# Substitutions in a minibinder against a gamma-butyrobetaine hydroxylase-like domain

The target is a gamma-butyrobetaine hydroxylase-like N-terminal domain-containing protein from Pseudomonadota.

Target sequence: MSAPRPIDIVLHRASHVLEIAWEDGLRHRLPFEYLRVESPSAEVQGHGPGQKVLVAGKRDVGIDAIEPVGHYAVLLRFDDGHASGLFSWPYLRQLGEEQESRWAGYLAALEAAGLSR

Starting binder: NIIRVELNYDEGDEEGYERLRESYIETITALLEAYRESEGIIALYRRRRLLEQMGPAREIFPDDPEMVAFLERIEREKEEADAELERRAAQ

The two are predicted to dock like this:
């Protein structure tokens, strides 16, 4: 029951999209903003009073570098200084498969918090 | 422009493996702590984020004894936090 592995990963800097082709034939196009707000790093949790729970204001974020790590992940280096997120293949697959529902949930959470993109 | 990632599954990368394991341990530990410190809707959000990382960690490291033991401990601590949140909501 292991997740499929990527056979091609392409960073489209002009359109702000990470494209992944999987060995099972599926393809996903993941916007940089989506990847940024769903980053697995502890940095995006927010801690203590007054700290943000939700990452906002990343509409135009870019990615400067991408490197594979350990045959199971990529490190994404965002141009806002966030470079601590290791996006594993299972997590990237989950993000691709659940993209619509996760994005809708994020937008709803922003609205509930009185924040905007 | 376009950056294409060079994928090479035929070579070993013990350093990358260790780096990923450490990253998961750090991230999951921080998520659990954030969840424990939270209440209400923020706690539900943080709990979801915690589960999102535990799943991939189990999938990547199913036979790594250190990760298996770590995730079992995290699961128990998550259950304790779940019970505490439920207790407070019933007050």
């Amino acid at each position: 029951m292991s997740a499929p592995r990527p056979i091609d990963i392409v960073l489209h800097r002009a359109s702000h999209v990470l494209e992944i082709a999987w060995e099972d034939g599926l393809r996903h196009r993941l916007p940089f903003e989506y990847l940024r707000v769903e980053s697995p790093s502890a940095e995006v949790q927010g801690h203590g009073p007054g700290q943000k729970v939700l990452v906002a204001g990343k509409r135009d974020v870019g990615i400067d570098a991408i490197e594979p790590v350990g045959h199971y992940a990529v490190l994404l280096r965002f141009d806002d200084g966030h470079a601590s997120g290791l996006f594993s293949w299972p997590y990237l697959r989950q993000l691709g498969e659940e993209q619509e529902s996760r994005w809708a949930g994020y937008l709803a959470a922003l609205e509930a918090a009185g924040l905007s993109r | 422009n376009i950056i294409r990632v060079e994928l090479n599954y035929d070579e070993g990368d013990e350093e990358g493996y260790e780096r990923l394991r450490e990253s998961y341990i750090e991230t999951i530990t921080a998520l659990l702590e954030a969840y424990r410190e939270s209440e209400g809707i923020i706690a539900l959000y943080r709990r979801r984020r915690l589960l999102e990382q535990m799943g991939p960690a189990r999938e990547i490291f199913p036979d790594d004894p250190e990760m298996v033991a770590f995730l079992e401990r995290i699961e128990r601590e998550k259950e304790e936090a779940d019970a505490e949140l439920e207790r407070r909501a019933a007050q």

Every structure and outcome here is a computer model's view of the interface, not a laboratory measurement.

## Candidate 1: V5A

The starting binder is the first template, the design to beat. What does alanine do at its loop residue V5?

Prediction: Binding is expected to be much weaker. Alanine keeps the backbone hydrogen bond to target I9 and the contact with I66, but no longer packs against I9 or P68. Valine's extra methyl groups probably fill this hydrophobic patch.

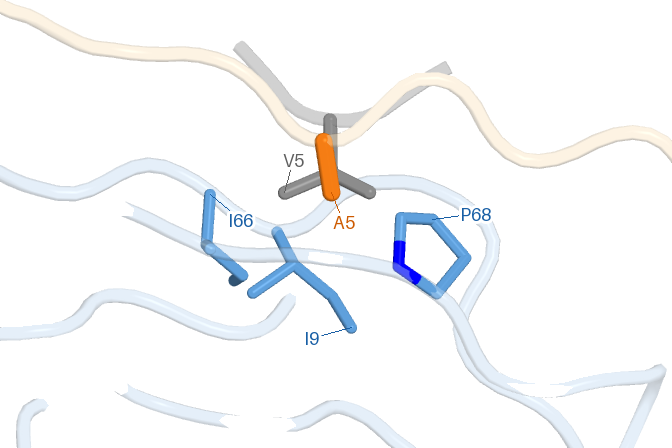
V5A beside target I9, I66 and P68, with the old side chain gray, the new one orange and target residues blue. Dashes in these pictures mark polar contacts in a single prediction; only those that persist from model to model count as bonds in the text.

## Candidate 2: I42Y

How does tyrosine fare in place of I42, in the binder's second helix?

Prediction: It is far inferior by the score. Both side chains rest against target V53, and binder I3 even adds a contact with target I66, so the contacts do not explain the drop.

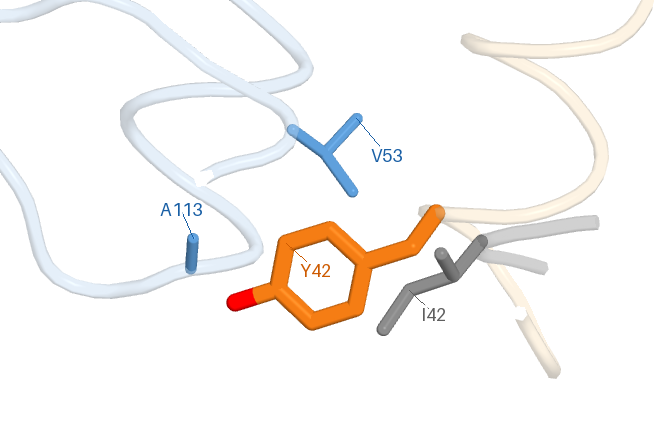
I42Y with target V53 and A113.

## Candidate 3: R4M

What happens when R4, on the binder's strand, becomes methionine?

Prediction: The result is a large predicted loss. Arginine forms a salt bridge with target D8 and lies against V10, whereas the variant cannot be placed reliably. Methionine is long but uncharged, which points to the salt bridge as the missing piece.

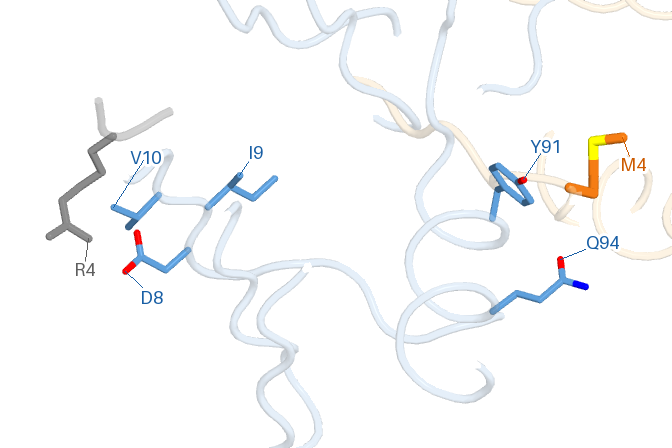
R4M overlaid on the template's pose, with target D8, I9 and V10.

## Candidate 4: L31Y

What does tyrosine do at L31, in the binder's first helix?

Prediction: This candidate is predicted to bind much more weakly. Leucine touches target Q45; with tyrosine, no dependable binding arrangement emerges. The larger ring may be hard to accommodate.

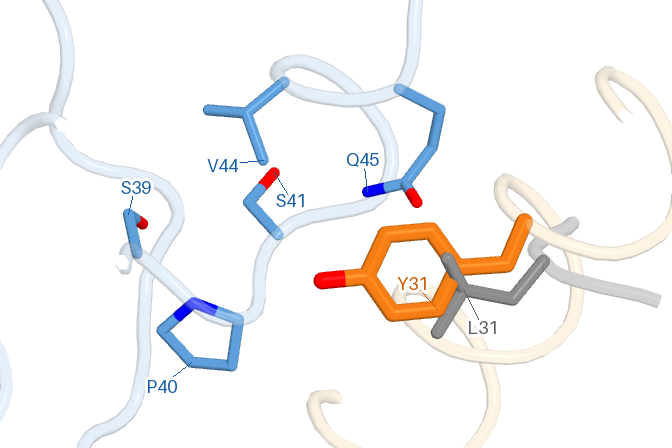
L31Y overlaid on the template's pose, with target P40, V44 and Q45.

## Candidate 5: Y9F

What follows from removing the hydroxyl of binder loop residue Y9?

Prediction: Phenylalanine is far inferior by the score. Tyrosine sits against target R5 and H71 and hydrogen-bonds to the backbone of P6. Phenylalanine's ring cannot make that bond, but the variant's placement is too uncertain to confirm a cause.

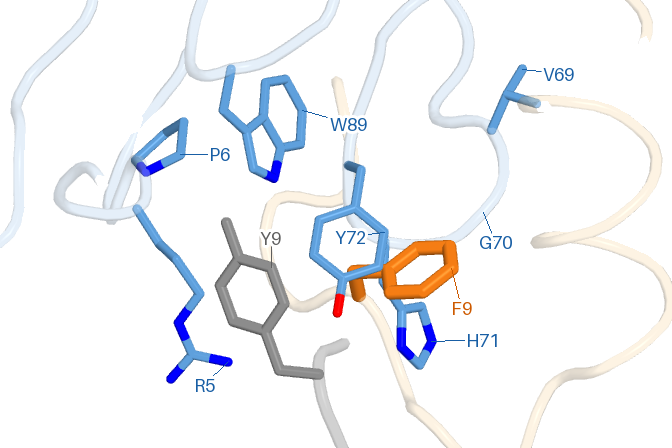
Y9F overlaid on the template's pose, with target R5, P6 and H71.

## Candidate 6: Y45L

How does leucine compare with Y45 in the binder's second helix?

Prediction: Modelled binding weakens sharply. Tyrosine leans on target L54. Leucine is also hydrophobic, yet it yields no trustworthy complex in which to trace new contacts.

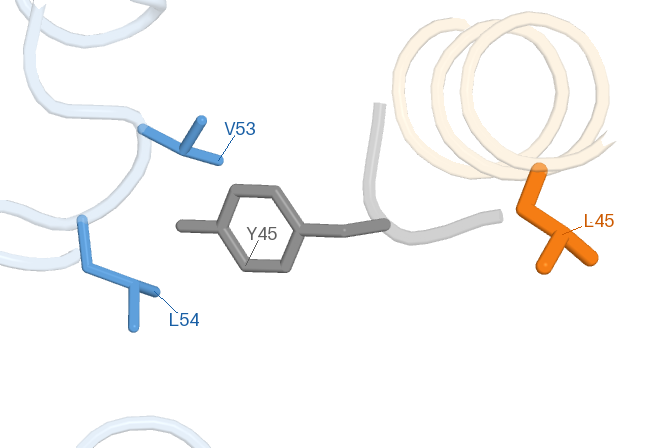
Y45L overlaid on the template's pose, with target V53 and L54.

## Candidate 7: Y9Q

What if binder loop residue Y9 becomes glutamine?

Prediction: It is about level by the score, and the starting binder remains the template. Glutamine trades tyrosine's contacts with target R5, P6 and H71 for packing against P68. Binder E11 loses its hydrogen bond to target H71, while binder I42 shifts from target V53 to A113. Binder A34 and I41 also reach target K52 and A108, respectively.

These gains may offset the losses. Taken with Y9F, the result suggests that polarity matters more here than a ring.

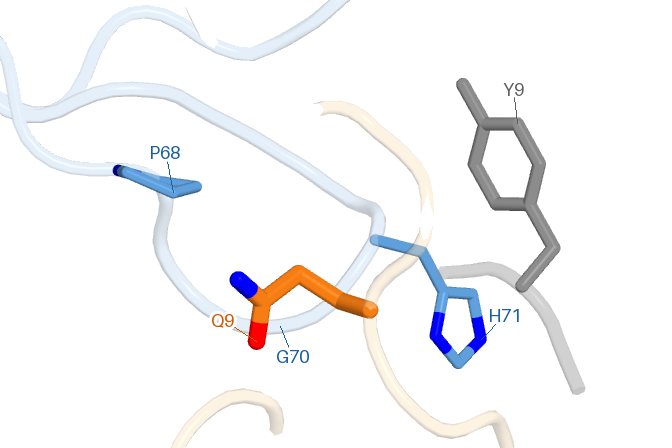
Y9Q with target P68, G70 and H71, the template overlaid on the new pose.

## Candidate 8: E52N

What does neutral asparagine do in place of E52, in the binder's second helix?

Prediction: It is predicted to bind more tightly, and E52N joins the template. Glutamate forms a salt bridge with target R102 but sits near the negative charge of target E38. Asparagine hydrogen-bonds to R102 and touches target Y91, while binder R48 gains a salt bridge to E38.

Relief of repulsion probably outweighs what is given up, including binder Y24's packing with target S88, binder I42's with target V53, and binder R49's hydrogen bond to target V37.

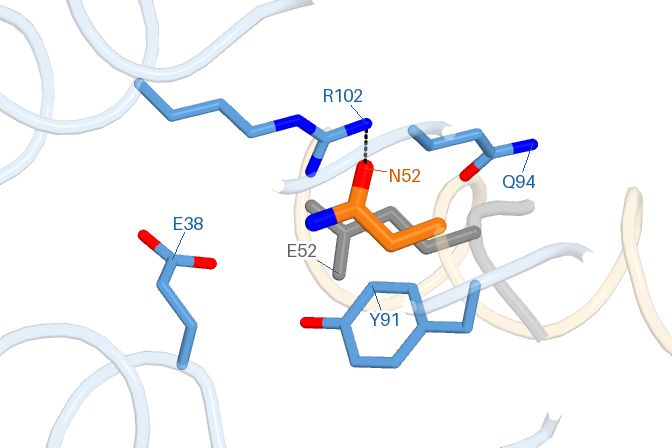
E52N with target E38, Y91, Q94 and R102.

## Candidate 9: R46E

How does the E52N template respond to a charge reversal at R46, in its second helix?

Prediction: It suffers a large predicted loss. Arginine only grazes target K52, V53 and L54, and the glutamate variant has no reliable placement. Such light contacts explain little, though the negative charge may be unfavorable.

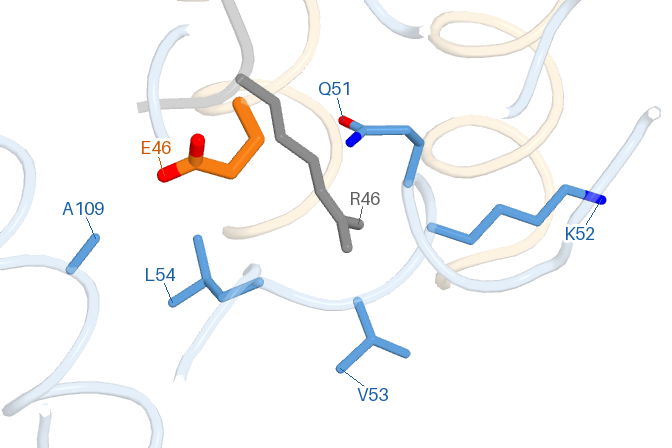
R46E overlaid on the template's pose, with target K52, V53 and L54.

## Candidate 10: Y45V

What happens when Y45, in the binder's second helix, shrinks to valine?

Prediction: Expected binding is about the same, so tyrosine stays. In this template it meets target L54, G105, Y106 and A109, while valine makes no lasting contact. Binder R48 loses its salt bridge to target E38 but escapes the like charge of R102, and binder R49 loses a hydrogen bond to target S39.

The first helix may compensate: binder Y24 and E26 pack against target S88 and A42, respectively, and binder T27 hydrogen-bonds to the backbone of target P40.

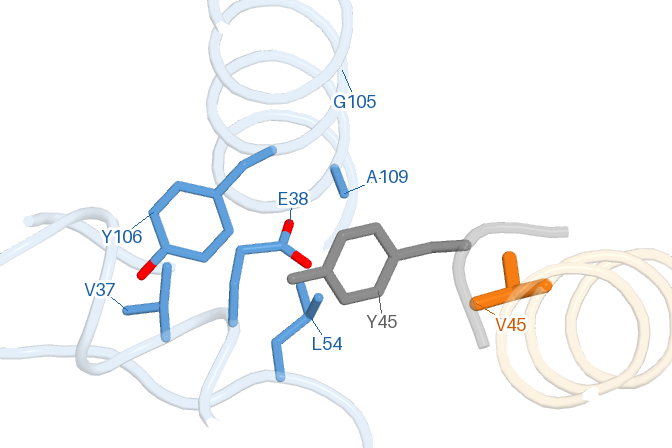
Y45V with target L54, G105, Y106 and A109.

## Candidate 11: V5A

How does alanine at binder loop position 5 fare with E52N present?

Prediction: It is again far inferior by the score. The backbone bond to target I9 and the I66 contact survive, but packing with I9 and P68 disappears, and binder N52 loses touch with target Y91. Backbone pairing alone appears insufficient here.

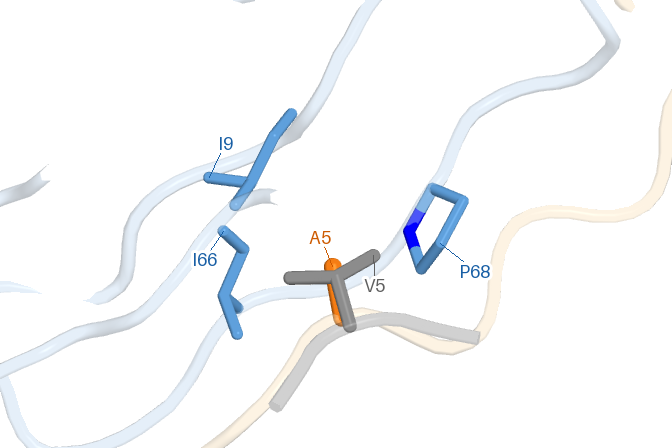
V5A with target I9, I66 and P68.

## Candidate 12: E26R

What does arginine do at E26, in the binder's first helix?

Prediction: Computed binding is much weaker. Glutamate has no consistent partner on the target, and the arginine variant cannot be positioned with confidence. The contacts leave this result unexplained.

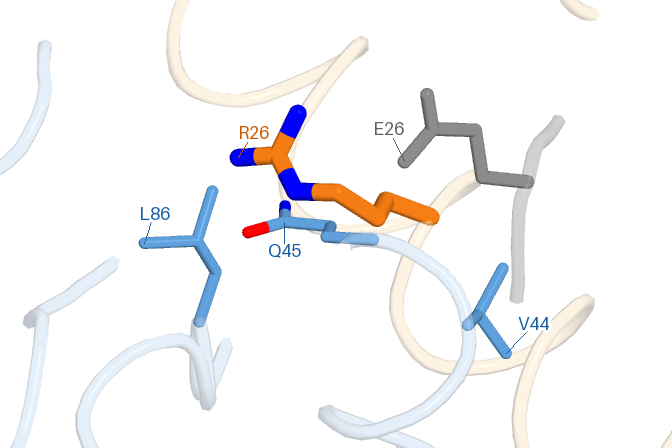
E26R overlaid on the template's pose, with target V44, Q45 and L86.

## Candidate 13: R4F

How does phenylalanine compare with R4 on the binder's strand?

Prediction: The predicted loss is large. Arginine's pairing with target D8 and packing against V10 give way to an uncertain complex. With two hydrophobic replacements faring poorly, the positive charge looks important.

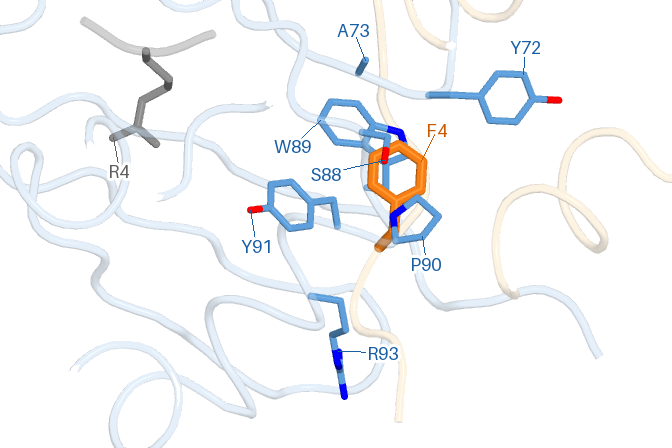
R4F overlaid on the template's pose, with target Y72, S88, W89 and Y91.

## Candidate 14: I2E

What if I2, on the binder's strand, becomes glutamate?

Prediction: The two are roughly tied by the score, and the template keeps isoleucine. That residue brushes target V10, L11 and H12, whereas glutamate packs against V10 and H12 and hydrogen-bonds to H12. Binder Y24 also regains packing with target S88, and binder R46 bonds to the backbone of target Q45. Extra contacts need not bring a predicted gain.

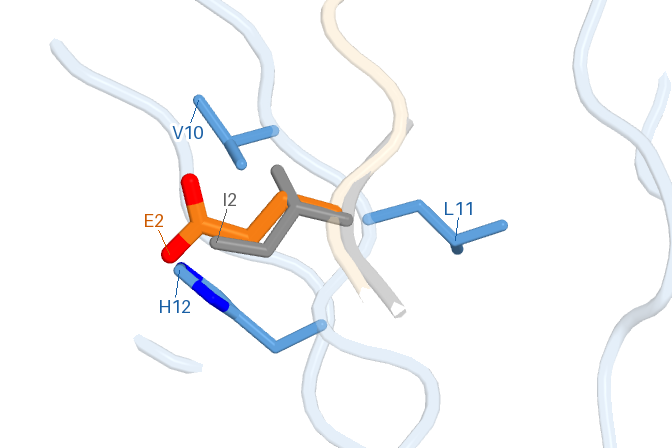
I2E with target V10, L11 and H12.

## Candidate 15: Y45L

What does leucine do at Y45 in the second helix of the E52N template?

Prediction: It is again predicted to bind much more weakly. Tyrosine lies against target L54, G105, Y106 and A109, while the leucine variant's position is unresolved. Since valine is tolerated, losing the ring cannot be the whole reason; leucine's particular shape may be at fault.

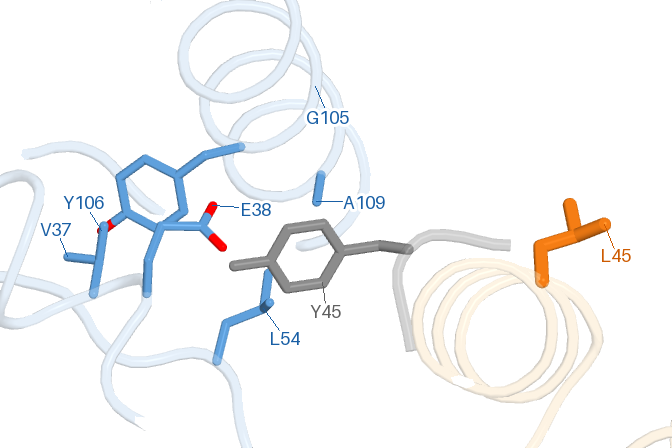
Y45L overlaid on the template's pose, with target L54, G105, Y106 and A109.

## Candidate 16: V5I

What happens when binder loop residue V5 grows by one carbon to isoleucine?

Prediction: The candidate is far inferior by the score. Valine nestles among target I9, I66 and P68, but isoleucine gives no convincing bound arrangement. Together with V5A, this suggests a narrow size requirement.

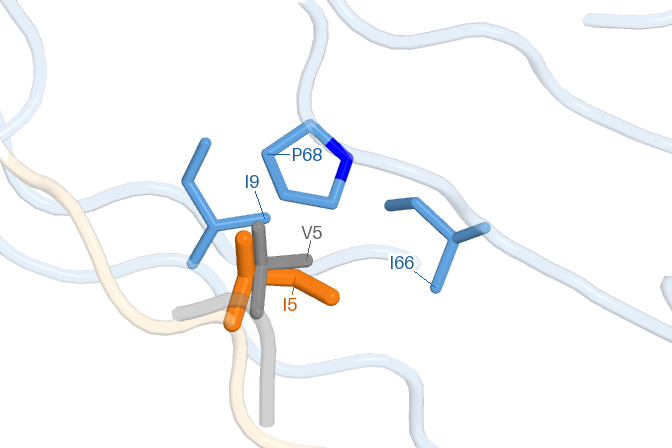
V5I with target I9, I66 and P68.

## Candidate 17: E37I

How does isoleucine fare in place of E37, in the binder's first helix?

Prediction: Modelled binding is essentially unchanged, and the substitution is not kept. Glutamate has no persistent target contact here, and isoleucine only skims target P49. Binder D13 gains a hydrogen bond to the backbone of target H71, and binder Y24 and I42 regain packing with target S88 and V53, without evident benefit.

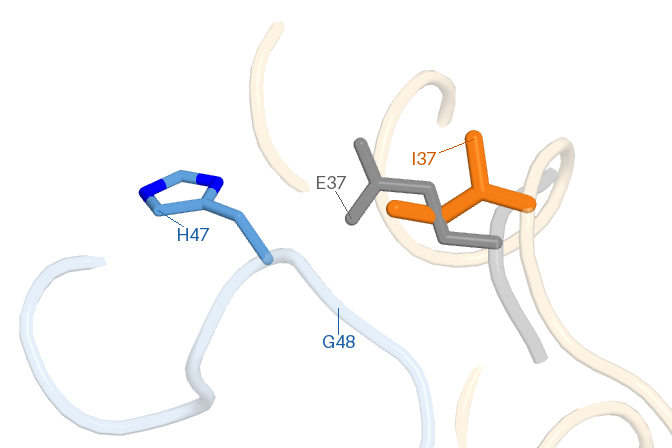
E37I with target H47 and G48, the template overlaid on the new pose.

## Candidate 18: N52D

What does aspartate do at N52, in the binder's second helix?

Prediction: It brings a large predicted loss. Asparagine touches target Y91 and hydrogen-bonds to R102; the aspartate variant has no dependable placement. The two side chains are nearly the same size, so renewed repulsion from target E38 is a likely cause, consistent with E52N.

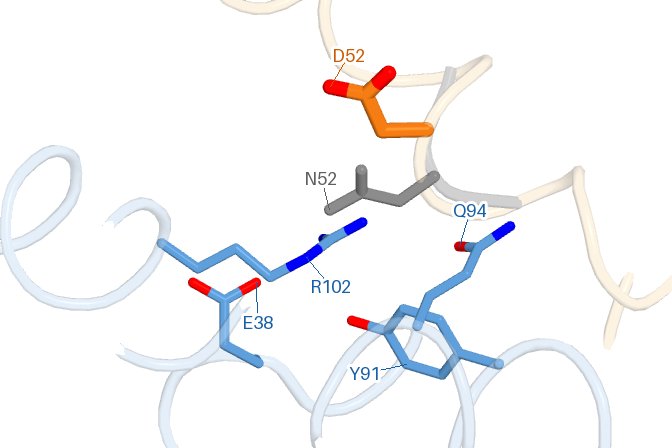
N52D overlaid on the template's pose, with target E38, Y91 and R102.

## Candidate 19: R46T

How does threonine compare with R46 in the binder's second helix?

Prediction: It is superior by the score, and R46T joins the template. Arginine's glancing contacts with target K52, V53 and L54 give way to packing against V53. Binder L20 and Y24 gain packing with target S88, and binder R49 recovers its hydrogen bond to the backbone of target V37. Binder R19 loses a salt bridge to target E67, and binder N52 loses contact with target Y91.

A short, neutral side chain may suit hydrophobic V53 better than either arginine or glutamate.

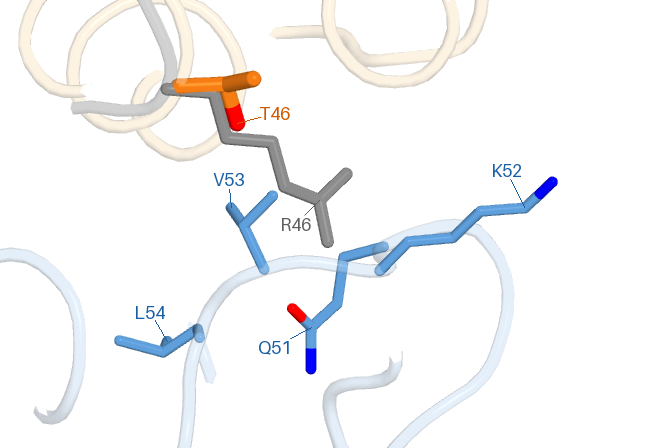
R46T with target Q51, K52, V53 and L54.

## The R46T/E52N design

The best design overall carries R46T/E52N. It is far superior to the starting binder by the score, and its interface is predicted with confidence.

Final binder: NIIRVELNYDEGDEEGYERLRESYIETITALLEAYRESEGIIALYTRRRLLNQMGPAREIFPDDPEMVAFLERIEREKEEADAELERRAAQ

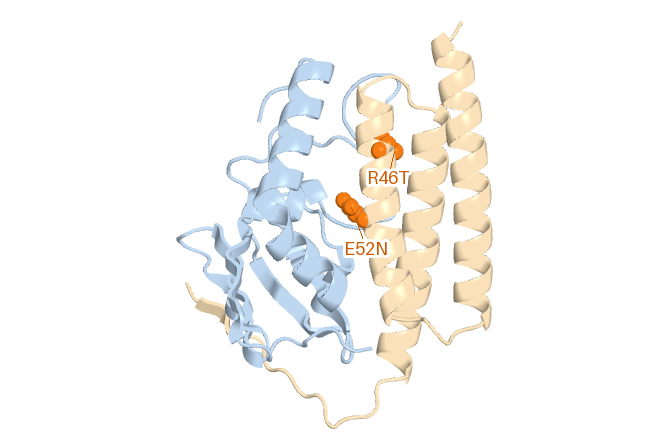
The whole complex, with the target pale blue, the binder pale orange and the R46T/E52N side chains as orange spheres.

## What this target wants from a binder

The predictions favor backbone pairing of binder N1, I3 and V5 with target R13, L11 and I9. Along this stretch, they prefer arginine at binder position 4, opposite target D8, and valine at position 5, with neither a smaller nor a larger replacement holding up. Binder position 9 accepts tyrosine or glutamine, both able to hydrogen-bond.

On the second helix, they favor compact, neutral residues: threonine at 46 against target V53, and asparagine at 52, which reaches target R102 without placing a negative charge beside E38. Binder Y45 covers target V53, L54, Y106 and A109, although valine is tolerated in the E52N template.

Other modelled contacts come from positions left untested. Binder L7 and L20 supply hydrophobic packing around target W89 and L86, respectively, binder Y24 hydrogen-bonds to target S88, binder R49 pairs with target E38, and binder P56 and I60 rest on target P90.

In the binder, the predictions argue against acidic residues at 46 and 52, methionine or phenylalanine at 4, phenylalanine at 9, tyrosine at 31 or 42, leucine at 45 and arginine at 26.